# Fitting a minibinder to a rhodanese domain

The surface this binder covers is made of helices and loops, mixing hydrophobic side chains with charged and polar ones. It belongs to a rhodanese domain-containing protein from Calditrichota. Every structure and binding effect here is a computed prediction, not a measurement.

Target: MQTRDVLTEKRLWELEEMVAEISPEELKRKMDEGEIFHLVEVSNQNDYNSGHLPGALFIPMSKLIDEANKRFQKFEQIVIYTVESNSSAGLFAVRKLQRDGFSNVMWLKEGKAGWKNAGYPLESEKIETETSDS

Starting binder, 86 residues: QLEKIKEEFEFDKENALYFVYKSLKQNGDEKLTEYQMKMLAGMFDFDEEEIVKKMKEINELPTIEERLKAFRKLLEELLEEKLKQQ

The predicted pose of the binder on its target:
């Protein structure tokens, strides 16, 4: 273990306090009211293709900074989420963006799982099908 | 600069270790799932096939403390190797 207690629950909580969070309910409200923001899923291609939050872009962690700089201005609002609830991959994504100068980044801590649990719909990148999913 | 390179390594190492730690604590058997191993590989652009094989071996260590120590060592080696290729 590091002399700074990096692996303790206290340290992890301290890191999570350094990032702004957004709830599934507030995110849904922003969508419904047509607010302008970027929604980014940090995951893998298979996760994104099988279902993602409406309007989400897929950016893998390894490309996050490059793609963000190509696509977004530093002042624009960005909401980051991952598949699992409370996964530190999302925390890492926010911290990387903040370190690169993005000033308005929020974390949907509940992730895709929390969005589904709140009863909200997903989009998919599937090919159009003629049969109902029932 | 050398100082920035070292800061980037420590940043990546800290985040990788937090991912492993949190995943182990969230899982009932205190082991990484194959999904989590693949996510970690993708997060840092590691060779997925190789890292999953090594992490499955680490999962077989008897305690969470031994697993954490071994995961730390593996991640440090992989991140160092990745930085040297830059």
């Amino acid at each position: 273990m590091q002399t700074r207690d990096v692996l303790t629950e206290k340290r992890l909580w301290e890191l999570e306090e350094m990032v702004a969070e957004i709830s599934p309910e507030e995110l849904k409200r922003k969508m419904d009211e047509g607010e302008i923001f970027h929604l980014v899923e940090v995951s893998n291609q298979n996760d994104y293709n099988s279902g993602h939050l409406p309007g989400a872009l897929f950016i893998p962690m390894s490309k996050l900074i490059d793609e963000a700089n190509k696509r977004f201005q530093k002042f624009e609002q960005i909401v980051i989420y991952t598949v699992e609830s409370n996964s530190s991959a999302g925390l890492f994504a926010v911290r990387k963006l903040q370190r690169d100068g993005f000033s308005n980044v929020m974390w949907l801590k509940e992730g895709k799982a929390g969005w589904k649990n709140a009863g909200y719909p997903l989009e998919s990148e599937k090919i159009e099908t003629e049969t109902s999913d029932s | 600069q050398l100082e920035k390179i070292k800061e980037e390594f420590e940043f990546d190492k800290e985040n990788a270790l937090y991912f492993v730690y949190k995943s182990l604590k969230q899982n009932g058997d205190e082991k990484l799932t194959e999904y989590q191993m693949k996510m970690l590989a993708g997060m840092f652009d590691f060779d997925e096939e190789e890292i999953v094989k090594k992490m499955k071996e680490i999962n077989e260590l008897p305690t969470i403390e031994e697993r954490l120590k071994a995961f730390r060592k593996l991640l440090e080696e992989l991140l160092e190797e990745k930085l040297k290729q830059q």

Each step alters the template, meaning the best design so far.

## Step 1

Q: Binder Met43 (helix 2) rests on target Met61, Ala89 and Phe92; binder Arg72 (helix 4) grazes target Leu7. How would M43I+R72D change engagement?

A: Predicted engagement weakens. Ile43 keeps only target Met61, Asp72 pairs with target Arg4, and the binder shifts, losing links to target Arg95. Either substitution could be responsible.

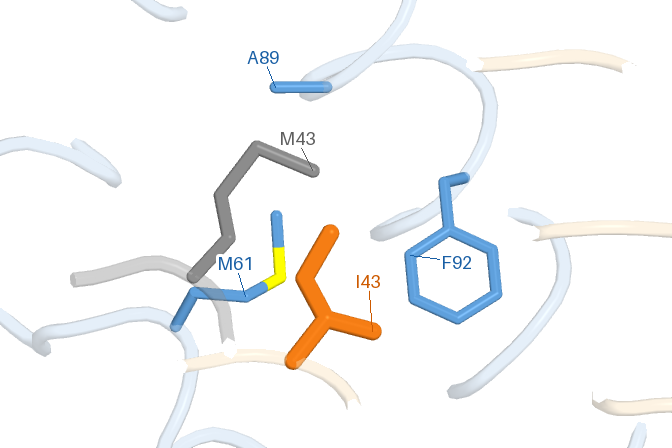
M43I beside target Met61, Ala89 and Phe92, with the old side chain gray, the new orange and the target blue. Dashes in these pictures mark polar contacts in a single prediction; the description keeps to bonds found in a majority of the models.

## Step 2

Q: Binder Lys22 (helix 1) salt-bridges target Glu16 and hydrogen-bonds to target Asn86. Does K22V improve complementarity?

A: No, predicted binding worsens, with no reliable placement. Valine cannot make those polar links, and this template apparently cannot compensate.

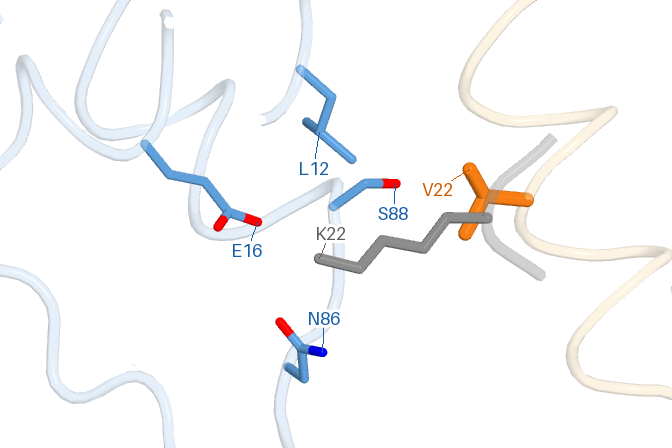
K22V near target Leu12, Glu16 and Asn86.

## Step 3

Q: Binder Met43 spans target Met61, Ala89 and Phe92. I need a binder at least as good as the template. Does M43I alone qualify?

A: No, it is predicted to fall short, and its pose is uncertain. Branched isoleucine probably lacks methionine's flexible reach.

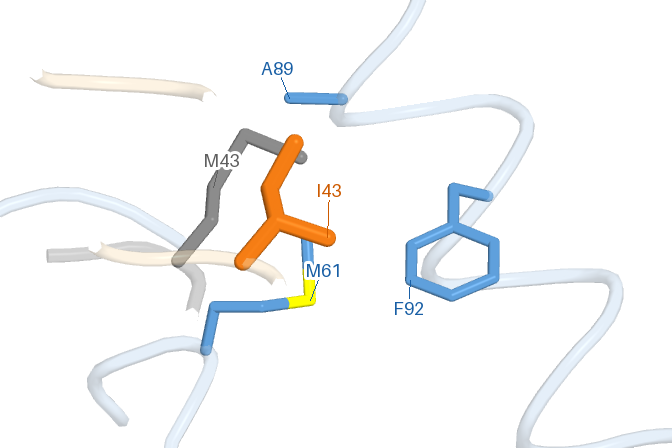
M43I near target Met61, Ala89 and Phe92.

## Step 4

Q: On binder helix 1, Glu7 grazes target Arg99, while Glu14 bridges target Arg11 and Arg95 and touches Leu15. Does E7P+E14R improve binding?

A: No, modelled binding is worse, without a dependable pose. Arg14 may repel the target arginines, and proline may disturb the helix.

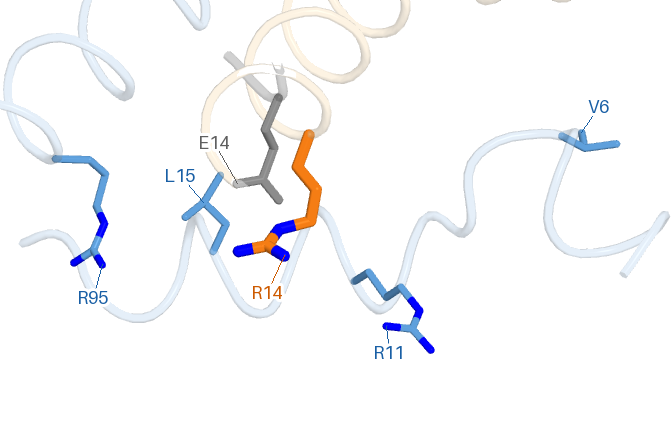
E14R near target Arg11, Leu15 and Arg95.

## Step 5

Q: Binder Phe19 (helix 1) lies against target Ala89. Statement: F19Y would impair recognition. True?

A: Not true; predicted recognition improves, and F19Y enters the template. Tyr19 covers target Ser88, Ala89 and Phe92, although binder Phe44 leaves Phe92. Broader coverage by the ring probably helps, along with new helix 1 contacts to target Leu7, Thr8 and Lys96.

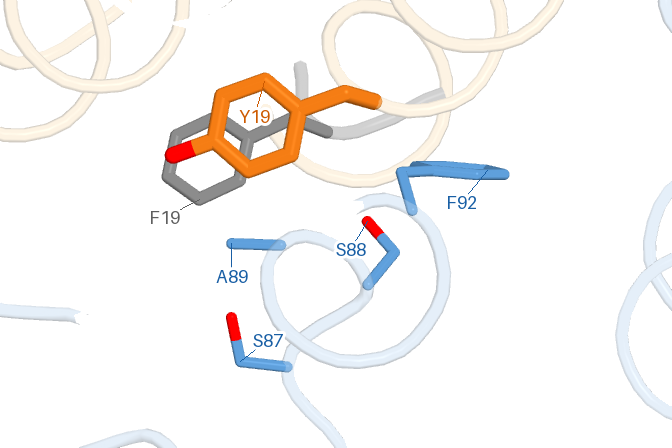
F19Y near target Ser88, Ala89 and Phe92.

## Step 6

Q: Binder Phe11 (helix 1) leans on target Arg95, Lys96 and Arg99, which binder Glu7 also brushes. How would E7R+F11L change engagement?

A: Computed engagement weakens. The binder shifts, Leu11 meets target Leu15, and Arg7 has no stable partner. A flat ring may better suit the long stems of those basic side chains.

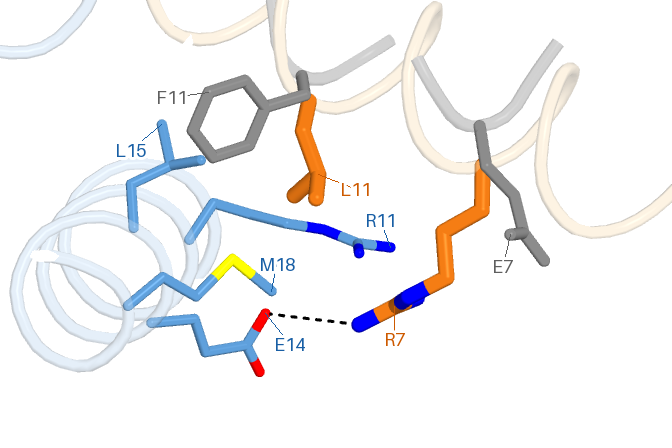
F11L+E7R near target Arg11 and Leu15, with the old binder overlaid on the new pose.

## Step 7

Q: Binder Glu7 and Glu8 skim target Arg99; binder Met39 (helix 2) touches target Met61 and Ala89. Does E7K+E8F+M39L improve complementarity?

A: No, predicted binding worsens greatly, and no clear pose emerges. Removing two acids near a target arginine may contribute.

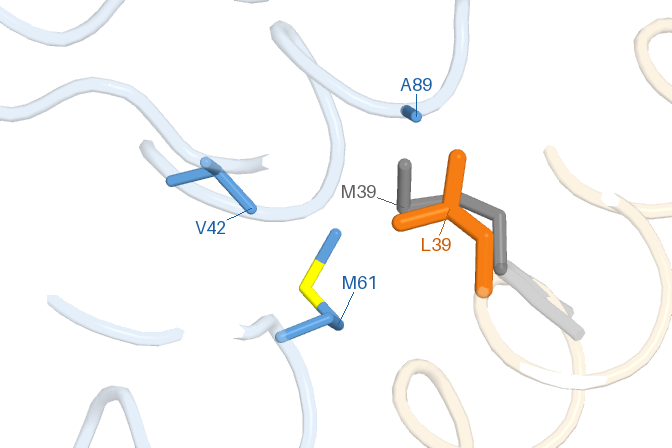
M39L near target Val42, Met61 and Ala89.

## Step 8

Q: Binder Lys22 holds target Glu16 and Asn86; binder Met39 meets target Met61 and Ala89. Does K22V+M39E clear the template's bar?

A: Yes, it is predicted to surpass it by far, and both substitutions are kept. Val22 nestles against target Leu12, while Glu39 hydrogen-bonds to target Ser87 and retains Ala89. Binder Glu8 gains a salt bridge to target Arg99. Since K22V alone lost earlier, its value probably depends on Glu39, Tyr19 or both.

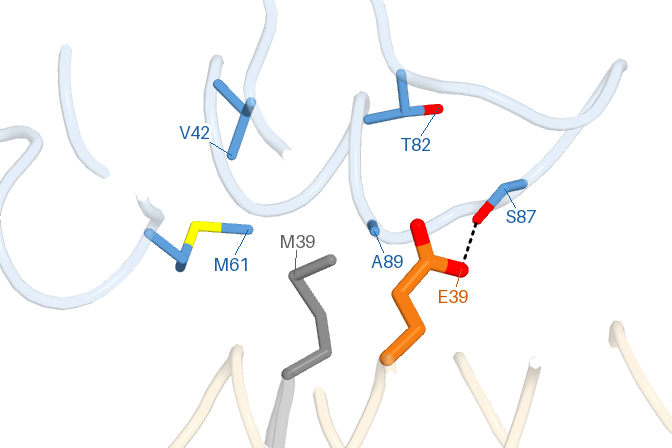
M39E near target Met61, Ser87 and Ala89.

## Step 9

Q: Binder Phe11 contacts target Phe92, Arg95, Lys96 and Arg99; binder Glu39 bonds to target Ser87; binder Met43 covers target Met61, Ala89 and Phe92. Does F11Y+E39Q+M43K improve binding?

A: No, expected binding is much worse, with placement unresolved. Putting lysine's charge on a hydrophobic patch is one plausible cause.

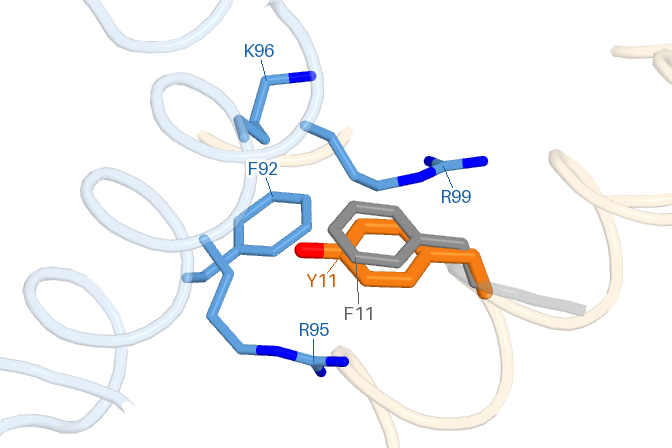
F11Y near target Phe92, Arg95, Lys96 and Arg99, with the variant overlaid on the earlier pose.

## Step 10

Q: Binder Glu8 pairs with target Arg99, and binder Glu39 with target Ser87. Binder Asn15 (helix 1) touches target Phe92 and hydrogen-bonds to Arg95. Statement: E8R+N15D+E39K would impair recognition. True?

A: True, predicted recognition suffers badly, leaving no trustworthy pose. Two charges are reversed, and Arg8 may repel target Arg99.

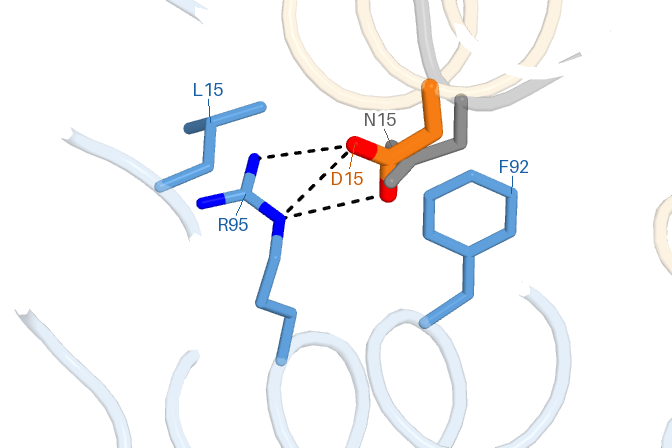
N15D near target Leu15, Phe92 and Arg95.

## Step 11

Q: Binder Tyr18 (helix 1) lies across target Leu7, Leu12 and Leu15. How would Y18D change engagement?

A: Modelled engagement weakens. Asp18 touches target Thr8 and Leu12 and salt-bridges Arg11, while the binder's links to target Arg95 disappear. A new charge pair apparently cannot replace a ring covering leucines.

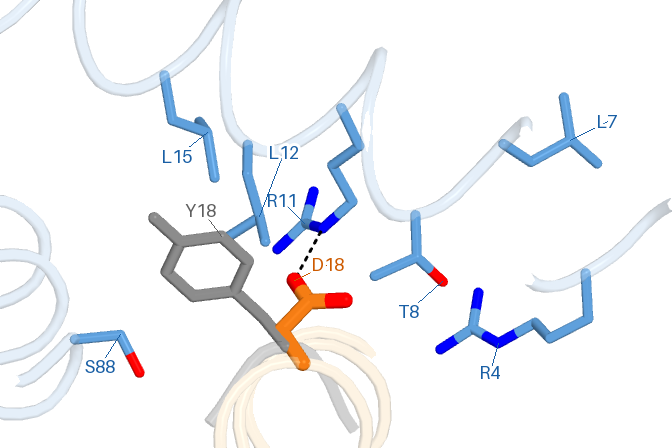
Y18D near target Leu7, Arg11, Leu12 and Leu15.

## Step 12

Q: Binder Glu39 bonds to target Ser87; binder Met43 sits on target Met61, Ala89 and Phe92. Does E39N+M43L improve complementarity?

A: No, predicted binding worsens sharply. In a shifted pose, Asn39 bonds to target Asn44 and Leu43 keeps only target Met61. The shorter side chains may fail to anchor helix 2 over target Ala89.

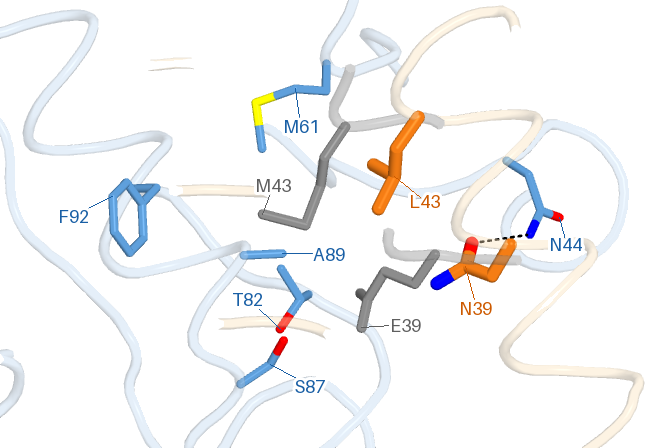
M43L+E39N near target Asn44, Met61, Ser87 and Ala89.

## Step 13

Q: Binder Leu17 (helix 1) brushes target Asp5 and Leu7; binder Gln36 (helix 2) just reaches target Glu84. Is L17Y+Q36R at least as good as the template?

A: No, it falls short in the prediction. Arg36 salt-bridges target Glu84, but Tyr17 finds no lasting contact. Binder Tyr18 leaves target Leu7 and binder Gln26 releases target Asn86, perhaps outweighing the gain.

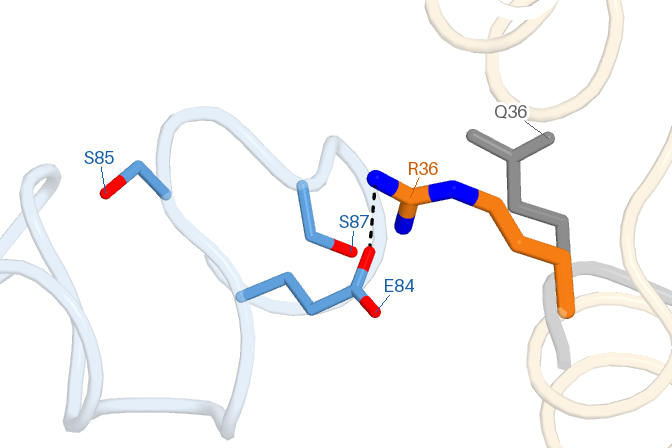
Q36R near target Glu84, Ser85 and Ser87.

## Step 14

Q: Binder Lys13 (helix 1) pairs with target Asp5; binder Asn15 meets target Phe92 and Arg95. Does K13L+N15A improve binding?

A: No, computed binding is far worse. Leu13 has no regular partner, and Ala15 retains only target Phe92. Losing both polar links probably contributes.

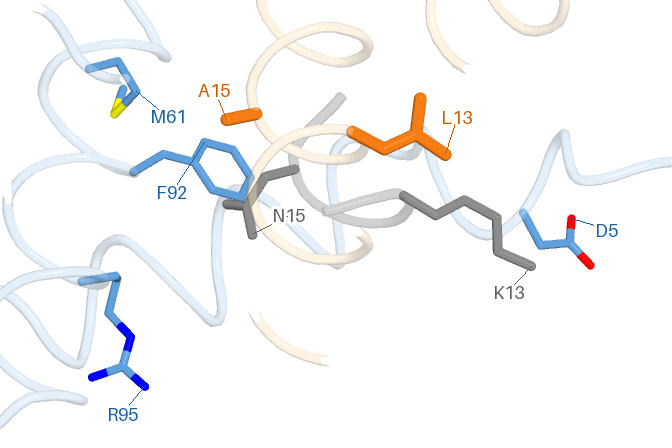
N15A+K13L near target Asp5, Phe92 and Arg95.

## Step 15

Q: Binder Asp12 (helix 1) only grazes target Phe92. Statement: D12I would impair recognition. True?

A: True, predicted recognition is greatly impaired. Ile12 makes no consistent contact, binder Glu14 loses target Arg95, and binder Tyr18 loses target Leu7. The local contacts do not explain so large a drop.

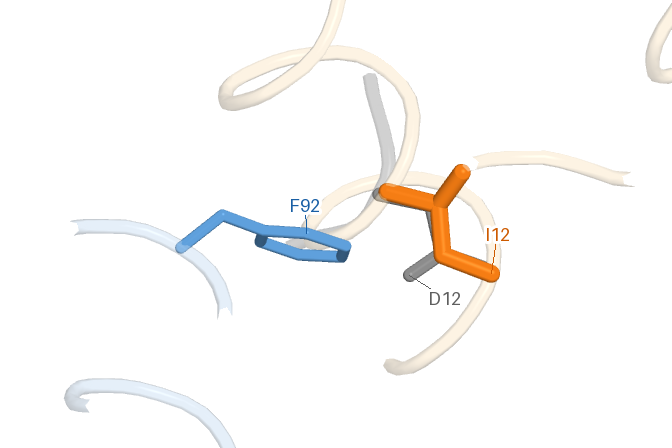
D12I near target Phe92.

## Step 16

Q: Binder Asp12 skims target Phe92, binder Asn15 meets target Phe92 and Arg95, and binder Lys53 (helix 3) has no stable target contact. How would D12N+N15F+K53E change engagement?

A: Predicted engagement strengthens, and all three join the template. Phe15 presses against target Leu91, Phe92 and Arg95, while Asn12 and Glu53 add no contacts. The gain comes even though binder Glu14 loses its bridge to target Arg95. Aromatic packing is a plausible reason, but no substitution is tested alone.

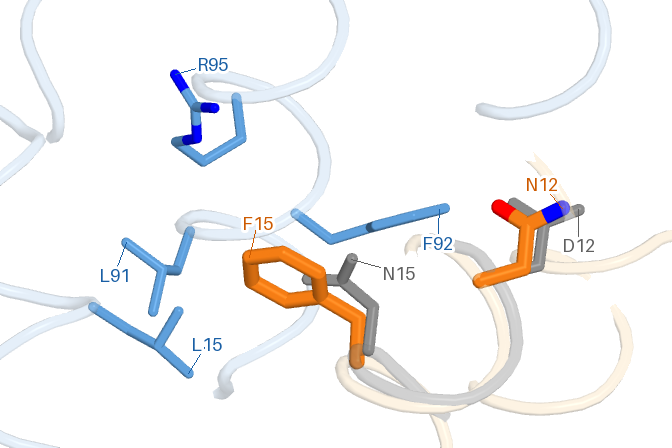
N15F+D12N near target Leu91, Phe92 and Arg95.

## Step 17

Q: Binder Glu14 pairs with target Arg11 and touches Leu15; binder Phe15 covers target Leu91, Phe92 and Arg95. Does E14W+F15D improve complementarity?

A: No, expected binding worsens greatly, with no convincing arrangement. The pair probably sacrifices both a salt bridge and hydrophobic packing.

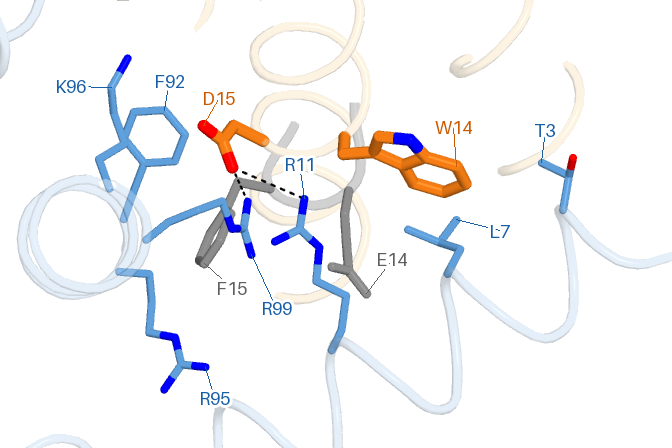
F15D+E14W near target Arg11, Phe92 and Arg95.

## Step 18

Q: Binder Glu8 bridges target Arg99, binder Glu39 bonds to target Ser87, and binder Met43 touches target Ala89 and Phe92. Does E8Y+E39L+M43N clear the template's bar?

A: No, it is predicted to fall far short, and its position is uncertain. Removing two acids from polar partners while making a hydrophobic contact polar likely mismatches the surface.

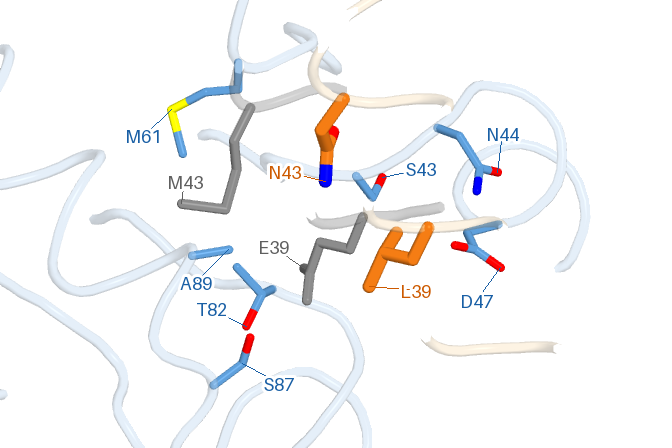
M43N+E39L near target Met61, Ser87 and Ala89.

## Step 19

Q: Binder Gln26 (helix 1) hydrogen-bonds to target Asn86's backbone; binder Gly42 (helix 2) skirts target Met61 and Ser62. Does Q26Y+G42H improve binding?

A: No, modelled binding is much worse. Tyr26 has no steady partner, His42 makes only glancing contacts, and binder Tyr19 leaves target Ala89. The lost hydrogen bond or the added bulk may be responsible.

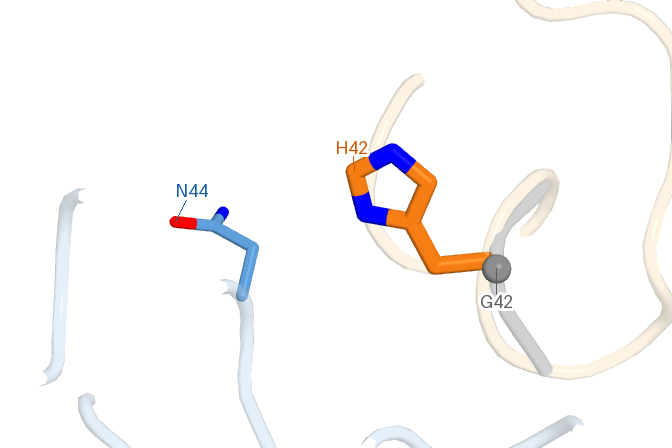
G42H near target Asn44.

## What this target wants

The best design comes from step 16 and carries D12N+N15F+F19Y+K22V+M39E+K53E. It is predicted to bind far better than the start, with a confidently modelled interface.

Final binder: QLEKIKEEFEFNKEFALYYVYVSLKQNGDEKLTEYQMKELAGMFDFDEEEIVEKMKEINELPTIEERLKAFRKLLEELLEEKLKQQ

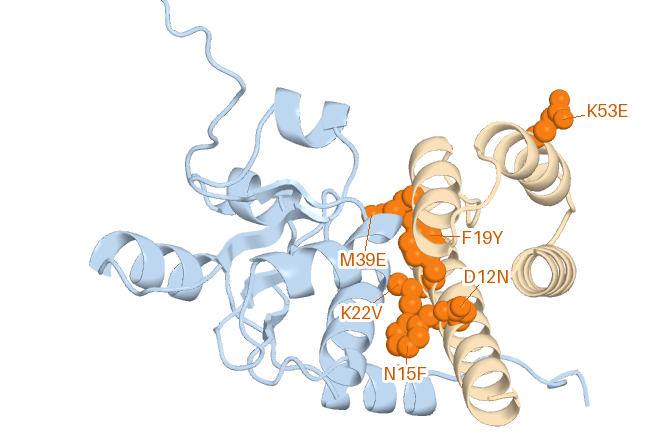
The final complex, target pale blue and binder pale orange, with side chains changed from the start as orange spheres.

On binder helix 1, the predictions favor aromatic rings. Phe11 and Phe15 sit around target Phe92 and Arg95, Tyr18 covers the target's leucines, and Tyr19 lies over target Ser88 and Ala89. Binder Glu8 and Glu14 supply acids for target Arg99 and Arg11, and binder Gln26 bonds to the backbone of target Asn86.

On binder helix 2, they favor flexible, hydrophobic Met43 against target Ala89 and Phe92, and Glu39 as a hydrogen-bond partner for target Ser87, accompanied by binder Val22 on helix 1. Many of these preferences are inferred from combined substitutions.

The predictions disfavor shortening Met43 or making it polar, trading interface rings for smaller side chains, placing positive charges opposite target arginines, and putting isoleucine at binder position 12. A new salt bridge is no guarantee of improvement when existing packing is lost.